Mutations in a nanobody against a DUF1798 family protein

The target is a DUF1798 family protein from Bacillaceae, with the sequence: MDNHKQLRFLSLTKELRKLTKKMYDFVDIEMTKERYEERFFTEFKPFADEVHYKASEWKELAMEWVDYESPKYIYTMQITNLFDNITGMAITVCQPRARKKNVIETIKSIEYILQTIESQMHVSIEGAGTTCDRS
The binder is a nanobody, numbered sequentially from its first residue, with the starting sequence: EVQLVESGGGLVQPGGSLRLSCAASGFTISSYSMAWFRQAPGKEREFVAESYSPNLIIYGASVVGRFTMSRDDSKNTVYLQMNSLRAEDTAVYYCAARKFLAFSTKYEYWGQGTLVTVSS

Predicted structure:
Amino acid sequence: MDNHKQLRFLSLTKELRKLTKKMYDFVDIEMTKERYEERFFTEFKPFADEVHYKASEWKELAMEWVDYESPKYIYTMQITNLFDNITGMAITVCQPRARKKNVIETIKSIEYILQTIESQMHVSIEGAGTTCDRS
Amino acid sequence: EVQLVESGGGLVQPGGSLRLSCAASGFTISSYSMAWFRQAPGKEREFVAESYSPNLIIYGASVVGRFTMSRDDSKNTVYLQMNSLRAEDTAVYYCAARKFLAFSTKYEYWGQGTLVTVSS
């Protein structure tokens, strides 16, 4: 996996972590049909679109990263599950009648997995860039 | 040549149902986000629903709970099941497609539309 792809993968992972944090803002809203209609085009649809767009590119790079780097305890199934969870949650948090407890647990799970992936990216980059370049 | 062709429109009574189809040719819908829009006479085009993938669909507030979008990637076709139809659902319904891999908030392909008339 070349350096440009690794940097893009890291950047997208950080962006997805920010988007996941933003999901808490939607969970706190008492969502009625009227509020959903009022905020659909200004907030909810753009948010769902952004998450899907960035998560789709992230998934392609994450699958390549798993294949080439063999990260510790991270497999293609976890990448697929994260993609399904984050894209599905981006819609669910905006909908009326979302069950808040289950939603919060899913958001926390997404945050944990993204943080774990990012921490292994930093270790791989630091090891390749700093310790092998002794002059 | 890329085409989206809607069908299944017609005249229906309030409370009735219709199923729209949109057949795609010239591209494979599996790598696209597929959407339905509608435009009533004298009104702006309104978002109805979008299928980012077969299991990931978002609905506009005016149709949520009444309309169900689906897609069959093996037939290169999307569907809109419209239930509990109301007079305000009268419009020309358009199928549209966009690809997320390039940054684009615009729909690249549009069908010519199919007319749905809900009349008592």
Every structure and every outcome described here is computed, not measured, so all statements about binding are predictions.

1. What happens when a bulky, greasy residue in the third hypervariable loop (CDR3) is cut back to almost nothing, by Leu101→Gly? The mutation is predicted to be beneficial, and it enters the template. In the starting design, the binder's Leu101 only grazes the target's Tyr53 and Glu60. Gly101 keeps a slight touch on Tyr53 and loses the one on Glu60. Leucine's oily side chain has little to offer a charged glutamate, which may be why so little is missed when it goes.

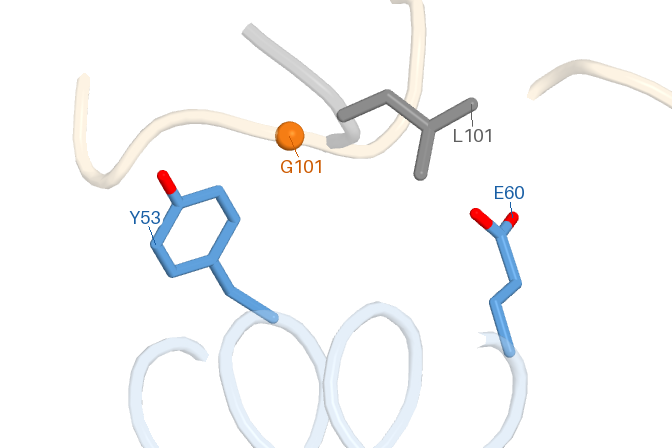
Close-up of Leu101→Gly, with the old binder side chain in gray, the new one in orange and the target's Tyr53 and Glu60 in blue. Only one of the repeated predictions is pictured each time, with dashes for its possible hydrogen bonds; the text counts only contacts that most of the models share.

2. Next door in CDR3 sits a small alanine. Does a large aromatic ring do more there, through Ala102→Tyr? By the model, the change is neutral, and the template stays as it is. Ala102 makes only slight contact with the target's Tyr53, and Tyr102 does no more than that. The added ring finds no new partner on the target, which is probably why its size brings no gain.

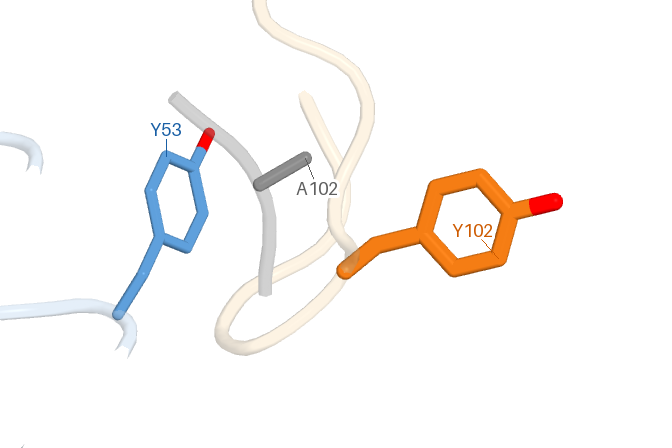
Close-up of Ala102→Tyr near the target's Tyr53, with the old binder laid onto the new pose.

3. Toward the end of CDR3, what does a negative charge do in place of an aromatic residue, in Tyr107→Asp? The variant underperforms the template in silico and is set aside. Tyr107 lightly touches the target's Lys45, whereas Asp107 has no steady contact with the target. Elsewhere, the binder's Val64 gains packing on Tyr36, but the binder's Arg98 loses its salt bridge with the target's Asp49. The loss of that charge pairing is a plausible reason for the weaker prediction.

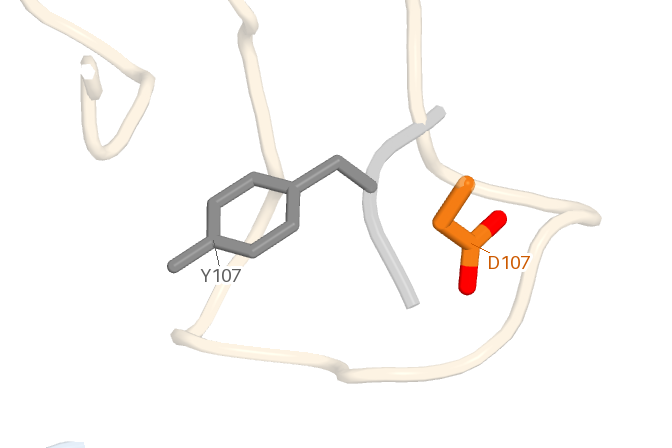
Close-up of Tyr107→Asp, with the old binder laid onto the new pose and no target residue close enough to be drawn.

4. In CDR2, the second hypervariable loop, can a compact aliphatic side chain stand in for a tyrosine, as in Tyr52→Val? The mutation is predicted to be strongly damaging, and the template keeps its tyrosine. Tyr52 hydrogen-bonds to the target's Lys45 and Asp49 and packs against Ala48, Asp49, His52 and Ile91. With Val52, the model no longer settles on a pose it trusts, so there are no new contacts to compare. Valine has neither a ring nor a hydroxyl, so it cannot replace both roles of the tyrosine.

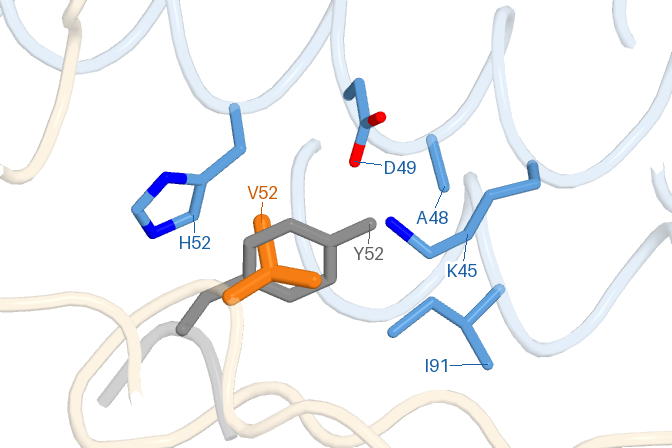
Close-up of Tyr52→Val, laid onto the earlier design's pose, with the target's Lys45, Ala48, Asp49, His52 and Ile91.

5. How much does the exact shape of a greasy side chain matter? Ile58→Leu, also in CDR2, keeps the same atoms but moves the branch. It is predicted to bind more weakly than the template, which therefore retains isoleucine. Both side chains pack on the target's Phe40, Lys45 and Ile91, so the direct contacts look alike. The visible difference is at a neighbor: the binder's Tyr52 loses its hydrogen bond to Lys45. Leucine's different shape may disturb that arrangement.

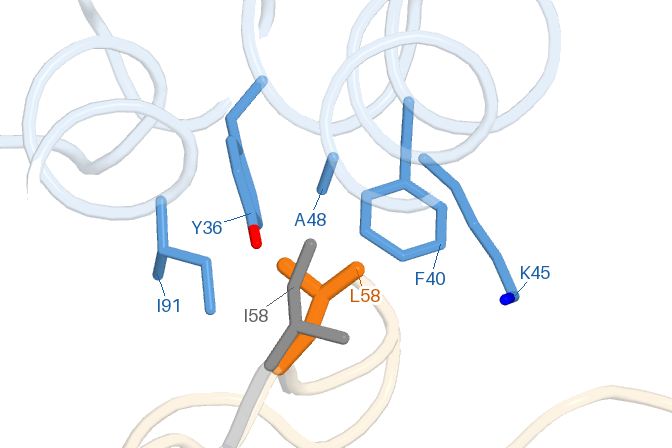
Close-up of Ile58→Leu, with the target's Tyr36, Phe40, Lys45, Ala48 and Ile91.

6. What if a CDR2 leucine gives way to a small polar residue, in Leu56→Ser? The mutation outperforms the template in silico and is carried forward. Leu56 packs on the target's His52, Thr87 and Ile91, and Ser56 touches the same three only lightly. Counting contacts would therefore suggest the opposite result. One possible reason is that a small polar side chain is better suited to neighbors such as His52 and Thr87, which are themselves polar.

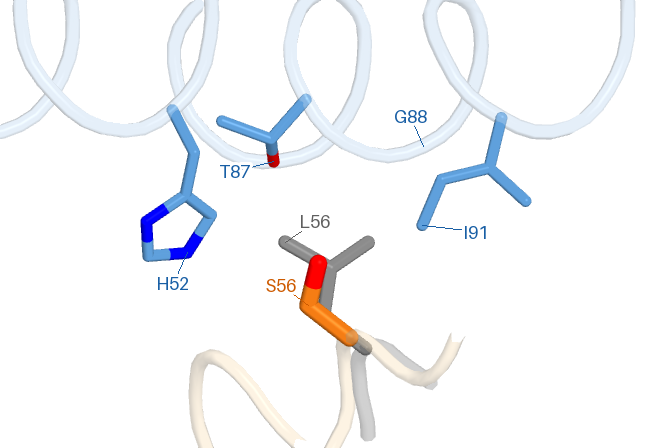
Close-up of Leu56→Ser, with the target's His52, Thr87, Gly88 and Ile91.

7. Back in CDR3, can a rigid proline take the place of an aromatic residue, through Phe103→Pro? By the model, it is tolerated: the variant is about as likely to bind as the template, which does not change. Phe103 has only a slight contact with the target's Tyr53, and Pro103 has no steady contact at all. So little was being made of the phenylalanine ring that its loss probably costs little.

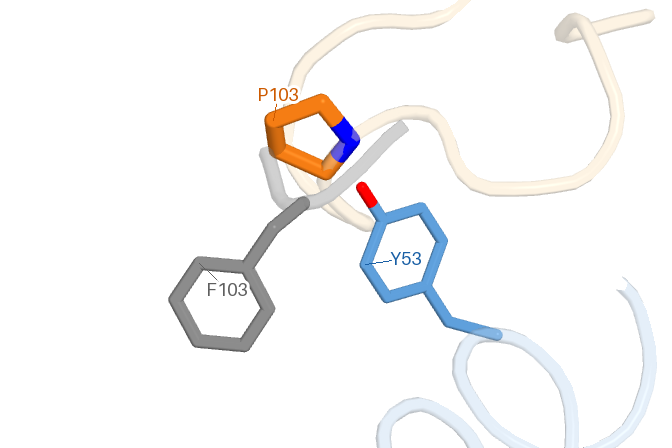
Close-up of Phe103→Pro near the target's Tyr53.

8. Position 102 comes up again, this time with a small polar side chain: what does Ala102→Ser do? It is predicted to be neutral, and alanine remains in the template. Ala102 and Ser102 both brush the target's Tyr53 and do nothing more. The two residues are close in size, and the added hydroxyl finds no partner on the target, which fits the flat result.

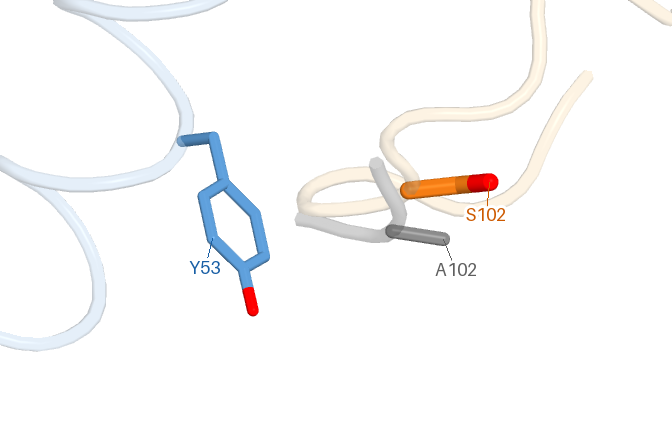
Close-up of Ala102→Ser near the target's Tyr53.

9. If Ile58 is buried against the target, does a larger aromatic residue, Ile58→Phe, bury more and bind better? It does reach further, yet it is predicted to be deleterious, and the template is kept. Ile58 packs on the target's Phe40, Lys45 and Ile91. Phe58 packs on all of these and adds Tyr36, Phe44, Ala48 and Cys94. The contacts do not explain the decline, though the ring may be too bulky to sit there without strain.

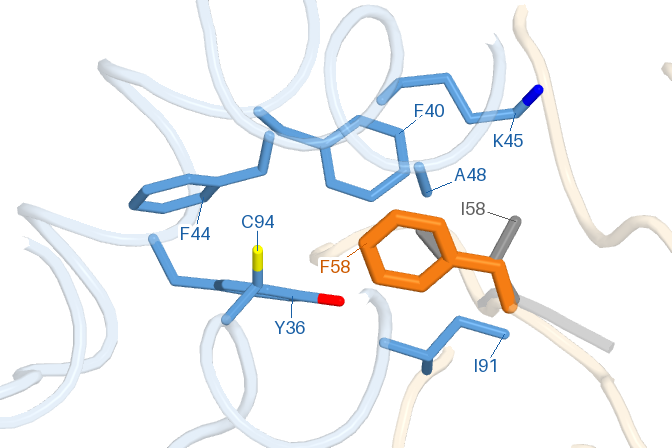
Close-up of Ile58→Phe, with the target's Tyr36, Phe40, Phe44, Lys45, Ala48, Ile91 and Cys94.

10. Two CDR3 mutations arrive together in this step: Phe100→Leu, which trades a ring for a smaller aliphatic chain, and Glu108→Gln, which removes a negative charge. What does the pair do? It is predicted to be advantageous, and both mutations join the template. Phe100 packs on the target's His52 and Ser56, and Leu100 packs on His52 and Tyr53. Position 108 has no steady contact with the target before or after. The visible change is at position 100, but the two mutations are not tested apart, so neither can claim the gain.

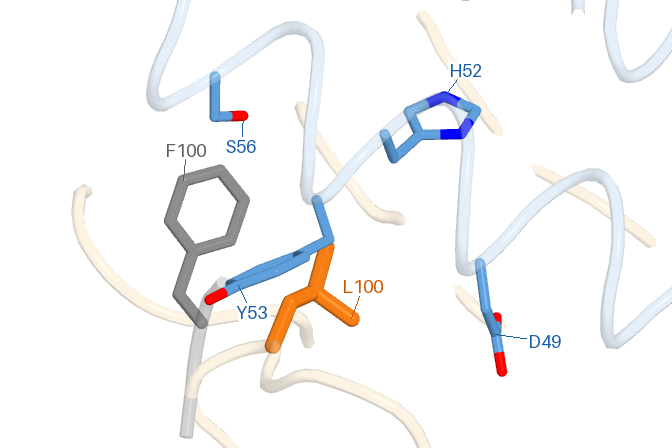
Close-up of Phe100→Leu, with the target's Asp49, His52, Tyr53 and Ser56.

11. Beside the buried Ile58 lies Ile57, also in CDR2. Does it need to be greasy, or will the more polar Ile57→Thr serve? The model rates the variant level with the template, which stays put. Ile57 lightly touches the target's Ile91 and Gln95, and Thr57 keeps only the touch on Ile91. A side chain with such slight contacts probably has little to lose.

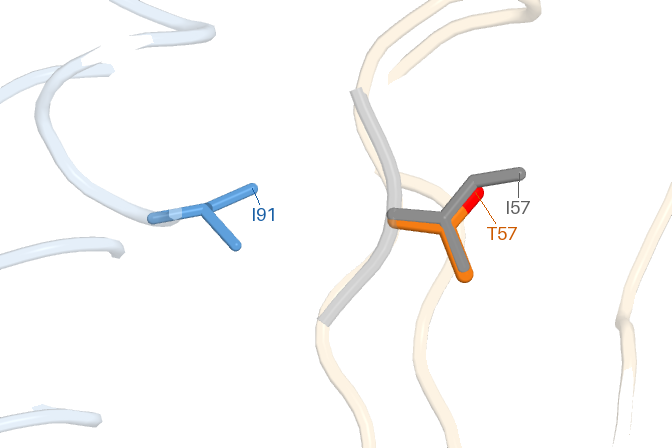
Close-up of Ile57→Thr near the target's Ile91.

12. Can position 58 accept a proline, in Ile58→Pro? The mutation is predicted to be severely damaging, and isoleucine holds its place. Pro58 still packs on the target's Phe40 and Ile91 but no longer on Lys45. The binder's Ser56 gains a hydrogen bond from its side chain to the backbone of the target's Thr87, while the binder's Ala102 loses its packing on Tyr53. Proline restricts the backbone, so it may force this part of CDR2 into a less suitable shape.

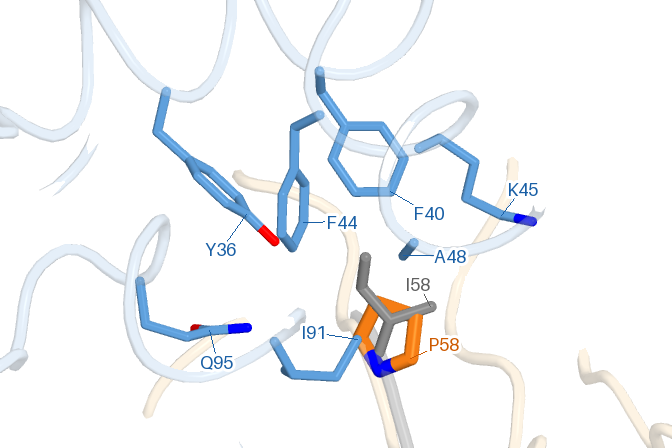
Close-up of Ile58→Pro, with the target's Tyr36, Phe40, Phe44, Lys45, Ala48, Ile91 and Gln95.

13. Aspartate has already been tried at position 107. What does an uncharged replacement, Tyr107→Pro, do? It is predicted to be tolerated, on a par with the template, which is left alone. Tyr107's light touch on the target's Lys45 disappears, and Pro107 has no steady contact in its place. Aspartate lost the same touch and fared worse, so the touch itself seems to matter little, and the acid's charge is the likelier problem.

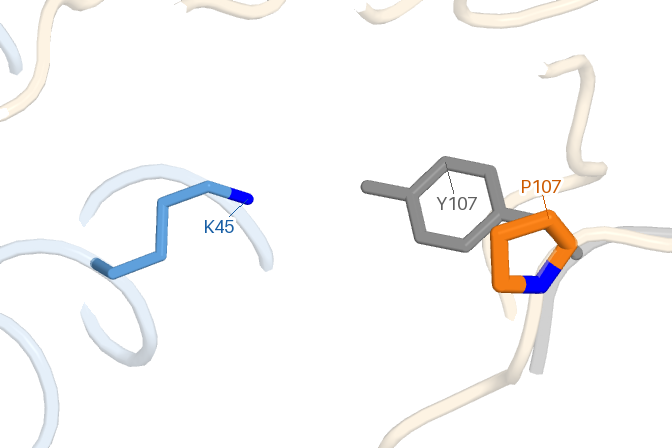
Close-up of Tyr107→Pro near the target's Lys45.

14. Valine is smaller than isoleucine, so would the larger aliphatic do better in the tyrosine's place, in Tyr52→Ile? By the model, this variant is far less likely to bind than the template, and tyrosine stays. Ile52 still packs on the target's His52, but the hydrogen bonds to Lys45 and Asp49 are gone, as is the packing on Ala48, Asp49 and Ile91. The binder's Leu100 also loses its packing on Tyr53. Like valine, isoleucine has no polar group with which to replace those hydrogen bonds.

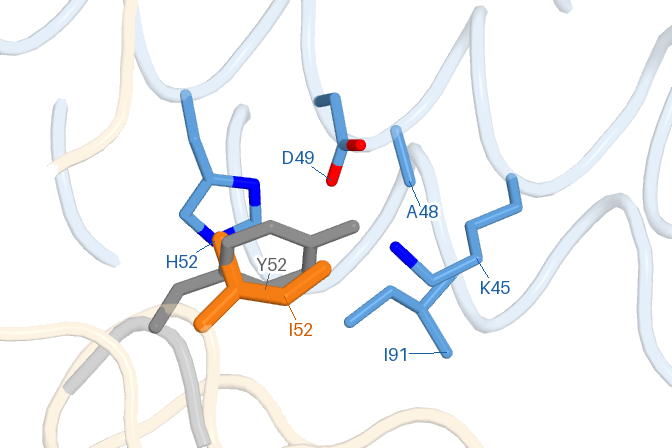
Close-up of Tyr52→Ile, with the target's Lys45, Ala48, Asp49, His52 and Ile91.

15. The template now has a leucine at position 100. Is its bulk needed, or is Leu100→Ala enough? The trimmed variant is predicted to bind more weakly and is not adopted. Leu100 packs on the target's His52 and Tyr53, while Ala100 has no steady contact with the target. The binder's Ser56 also loses its hydrogen bond to His52 and its packing there, and the binder's Ala102 loses its packing on Tyr53. Alanine is probably too short to fill the space that leucine occupies.

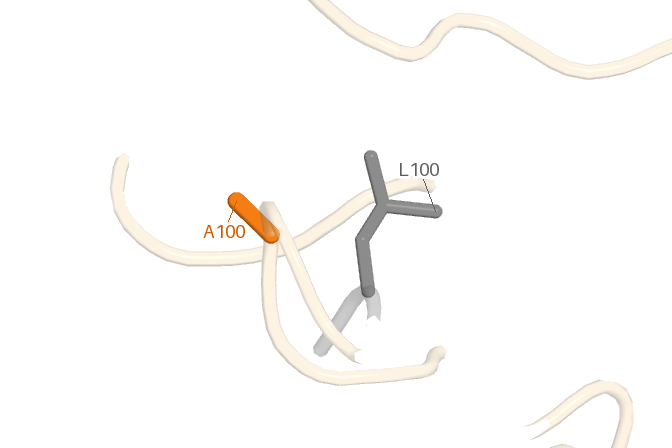
Close-up of Leu100→Ala, with the old binder laid onto the new pose and no target residue close enough to be drawn.

16. What if bulk moves from one CDR2 position to its neighbor, with Ile57→Tyr and Ile58→Ala made together? The pair is predicted to be strongly deleterious, and the template keeps both isoleucines. Ile57 touches the target's Ile91 and Gln95 lightly, while Ile58 packs on Phe40, Lys45 and Ile91. In the double variant, the model gives no trustworthy placement for either residue. Alanine's small size would leave much of Ile58's packing unfilled, but the two mutations are not separated, so the blame cannot be assigned.

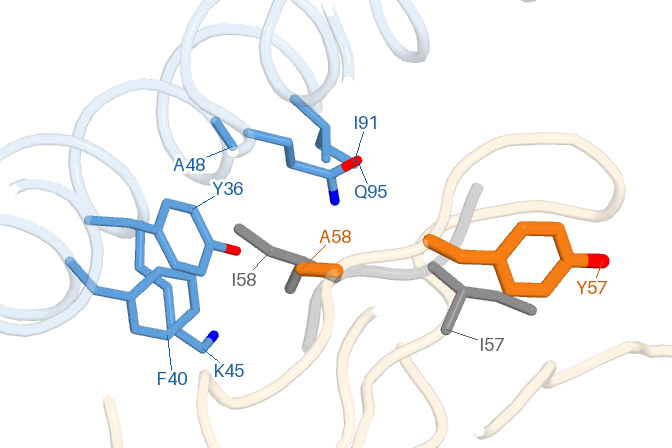
Close-up of Ile57→Tyr and Ile58→Ala, with the target's Tyr36, Phe40, Lys45, Ala48, Ile91 and Gln95.

17. Does the glycine at position 101 still matter in the present template? This step restores the leucine with Gly101→Leu and adds Ser33→Ala in CDR1, the first hypervariable loop. Together they are predicted to make no real difference, so the template stands. Position 33 has no steady contact with the target in either form, and position 101 brushes Tyr53 in both. The earlier advantage of glycine may depend on the rest of the design, or Ser33→Ala may offset its loss; the contacts do not say which.

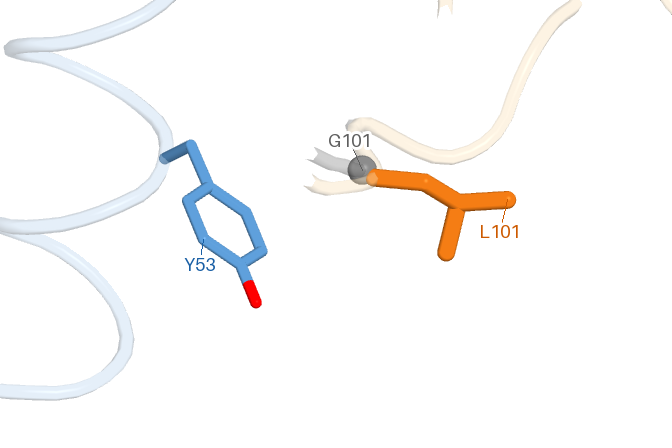
Close-up of Gly101→Leu near the target's Tyr53.

18. Position 52 has refused two aliphatic residues. Does a ring that can also hydrogen-bond, Tyr52→His, do the job? It still underperforms the template in silico, though its decline is smaller than with valine or isoleucine, and tyrosine is kept. His52 in the binder retains a hydrogen bond to the target's Asp49 and packing on the target's own His52. It loses the hydrogen bond to Lys45 and the packing on Ala48, Asp49 and Ile91. The binder's Leu100 gains packing on Asp49, while its Ser56 loses packing on the target's His52. Histidine is polar and aromatic but smaller than tyrosine, which may be why it recovers only part of the role.

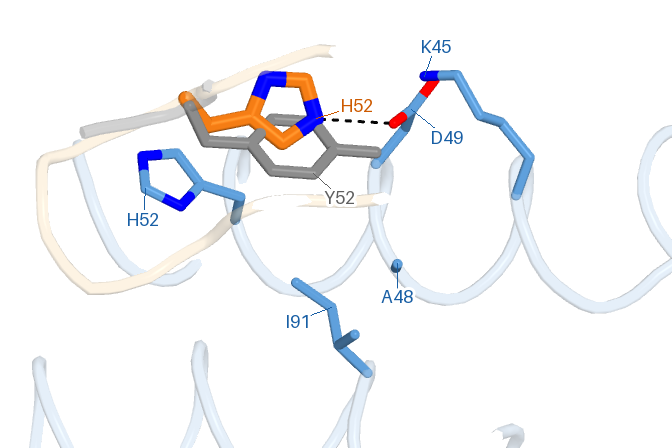
Close-up of Tyr52→His, with the target's Lys45, Ala48, Asp49, His52 and Ile91.

The best design is therefore the template left after step 10, which carries Leu101→Gly, Leu56→Ser, Phe100→Leu and Glu108→Gln. By the model, it is far more likely to bind than the starting design, and its predicted interface is a confident one. Its sequence is: EVQLVESGGGLVQPGGSLRLSCAASGFTISSYSMAWFRQAPGKEREFVAESYSPNSIIYGASVVGRFTMSRDDSKNTVYLQMNSLRAEDTAVYYCAARKLGAFSTKYQYWGQGTLVTVSS

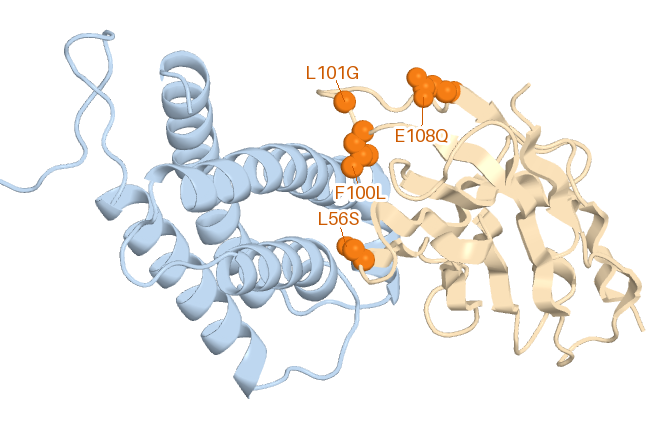
The whole final complex, with the target in pale blue, the binder in pale orange and the side chains that differ from the start as orange spheres.

What, then, does this target want from a binder? The predictions favor a CDR2 centered on two residues. Position 52 needs a tyrosine, whose ring packs among Ala48, Asp49, His52 and Ile91 while the residue hydrogen-bonds to Lys45 and Asp49; valine and isoleucine fail badly there, and histidine falls short. Position 58 needs isoleucine against Phe40, Lys45 and Ile91, since leucine, phenylalanine and proline all do worse, as does alanine when paired with a change at 57.

Around these two, a small polar serine is favored over leucine at position 56, and in the final model it hydrogen-bonds to the target's His52. At position 100, leucine is favored over alanine; its edge over phenylalanine is less certain, because that mutation came together with Glu108→Gln.

Charge needs matching too. The binder's Glu50 pairs with the target's Lys45, and its Arg98 pairs with Asp49. Phe47 adds packing on Phe40, Phe41 and Lys45. None of these three was mutated, so their importance is inferred from contacts alone.

The predictions advise against an acid at position 107, although proline is tolerated there. They also warn against judging a mutation by how much it touches, as phenylalanine at 58 shows. Positions 102 and 103 accept the changes tried, as 57 accepts threonine, so they offer room for variation rather than clear gains. Glycine at 101 helps at first, but its value in the final design remains unsettled.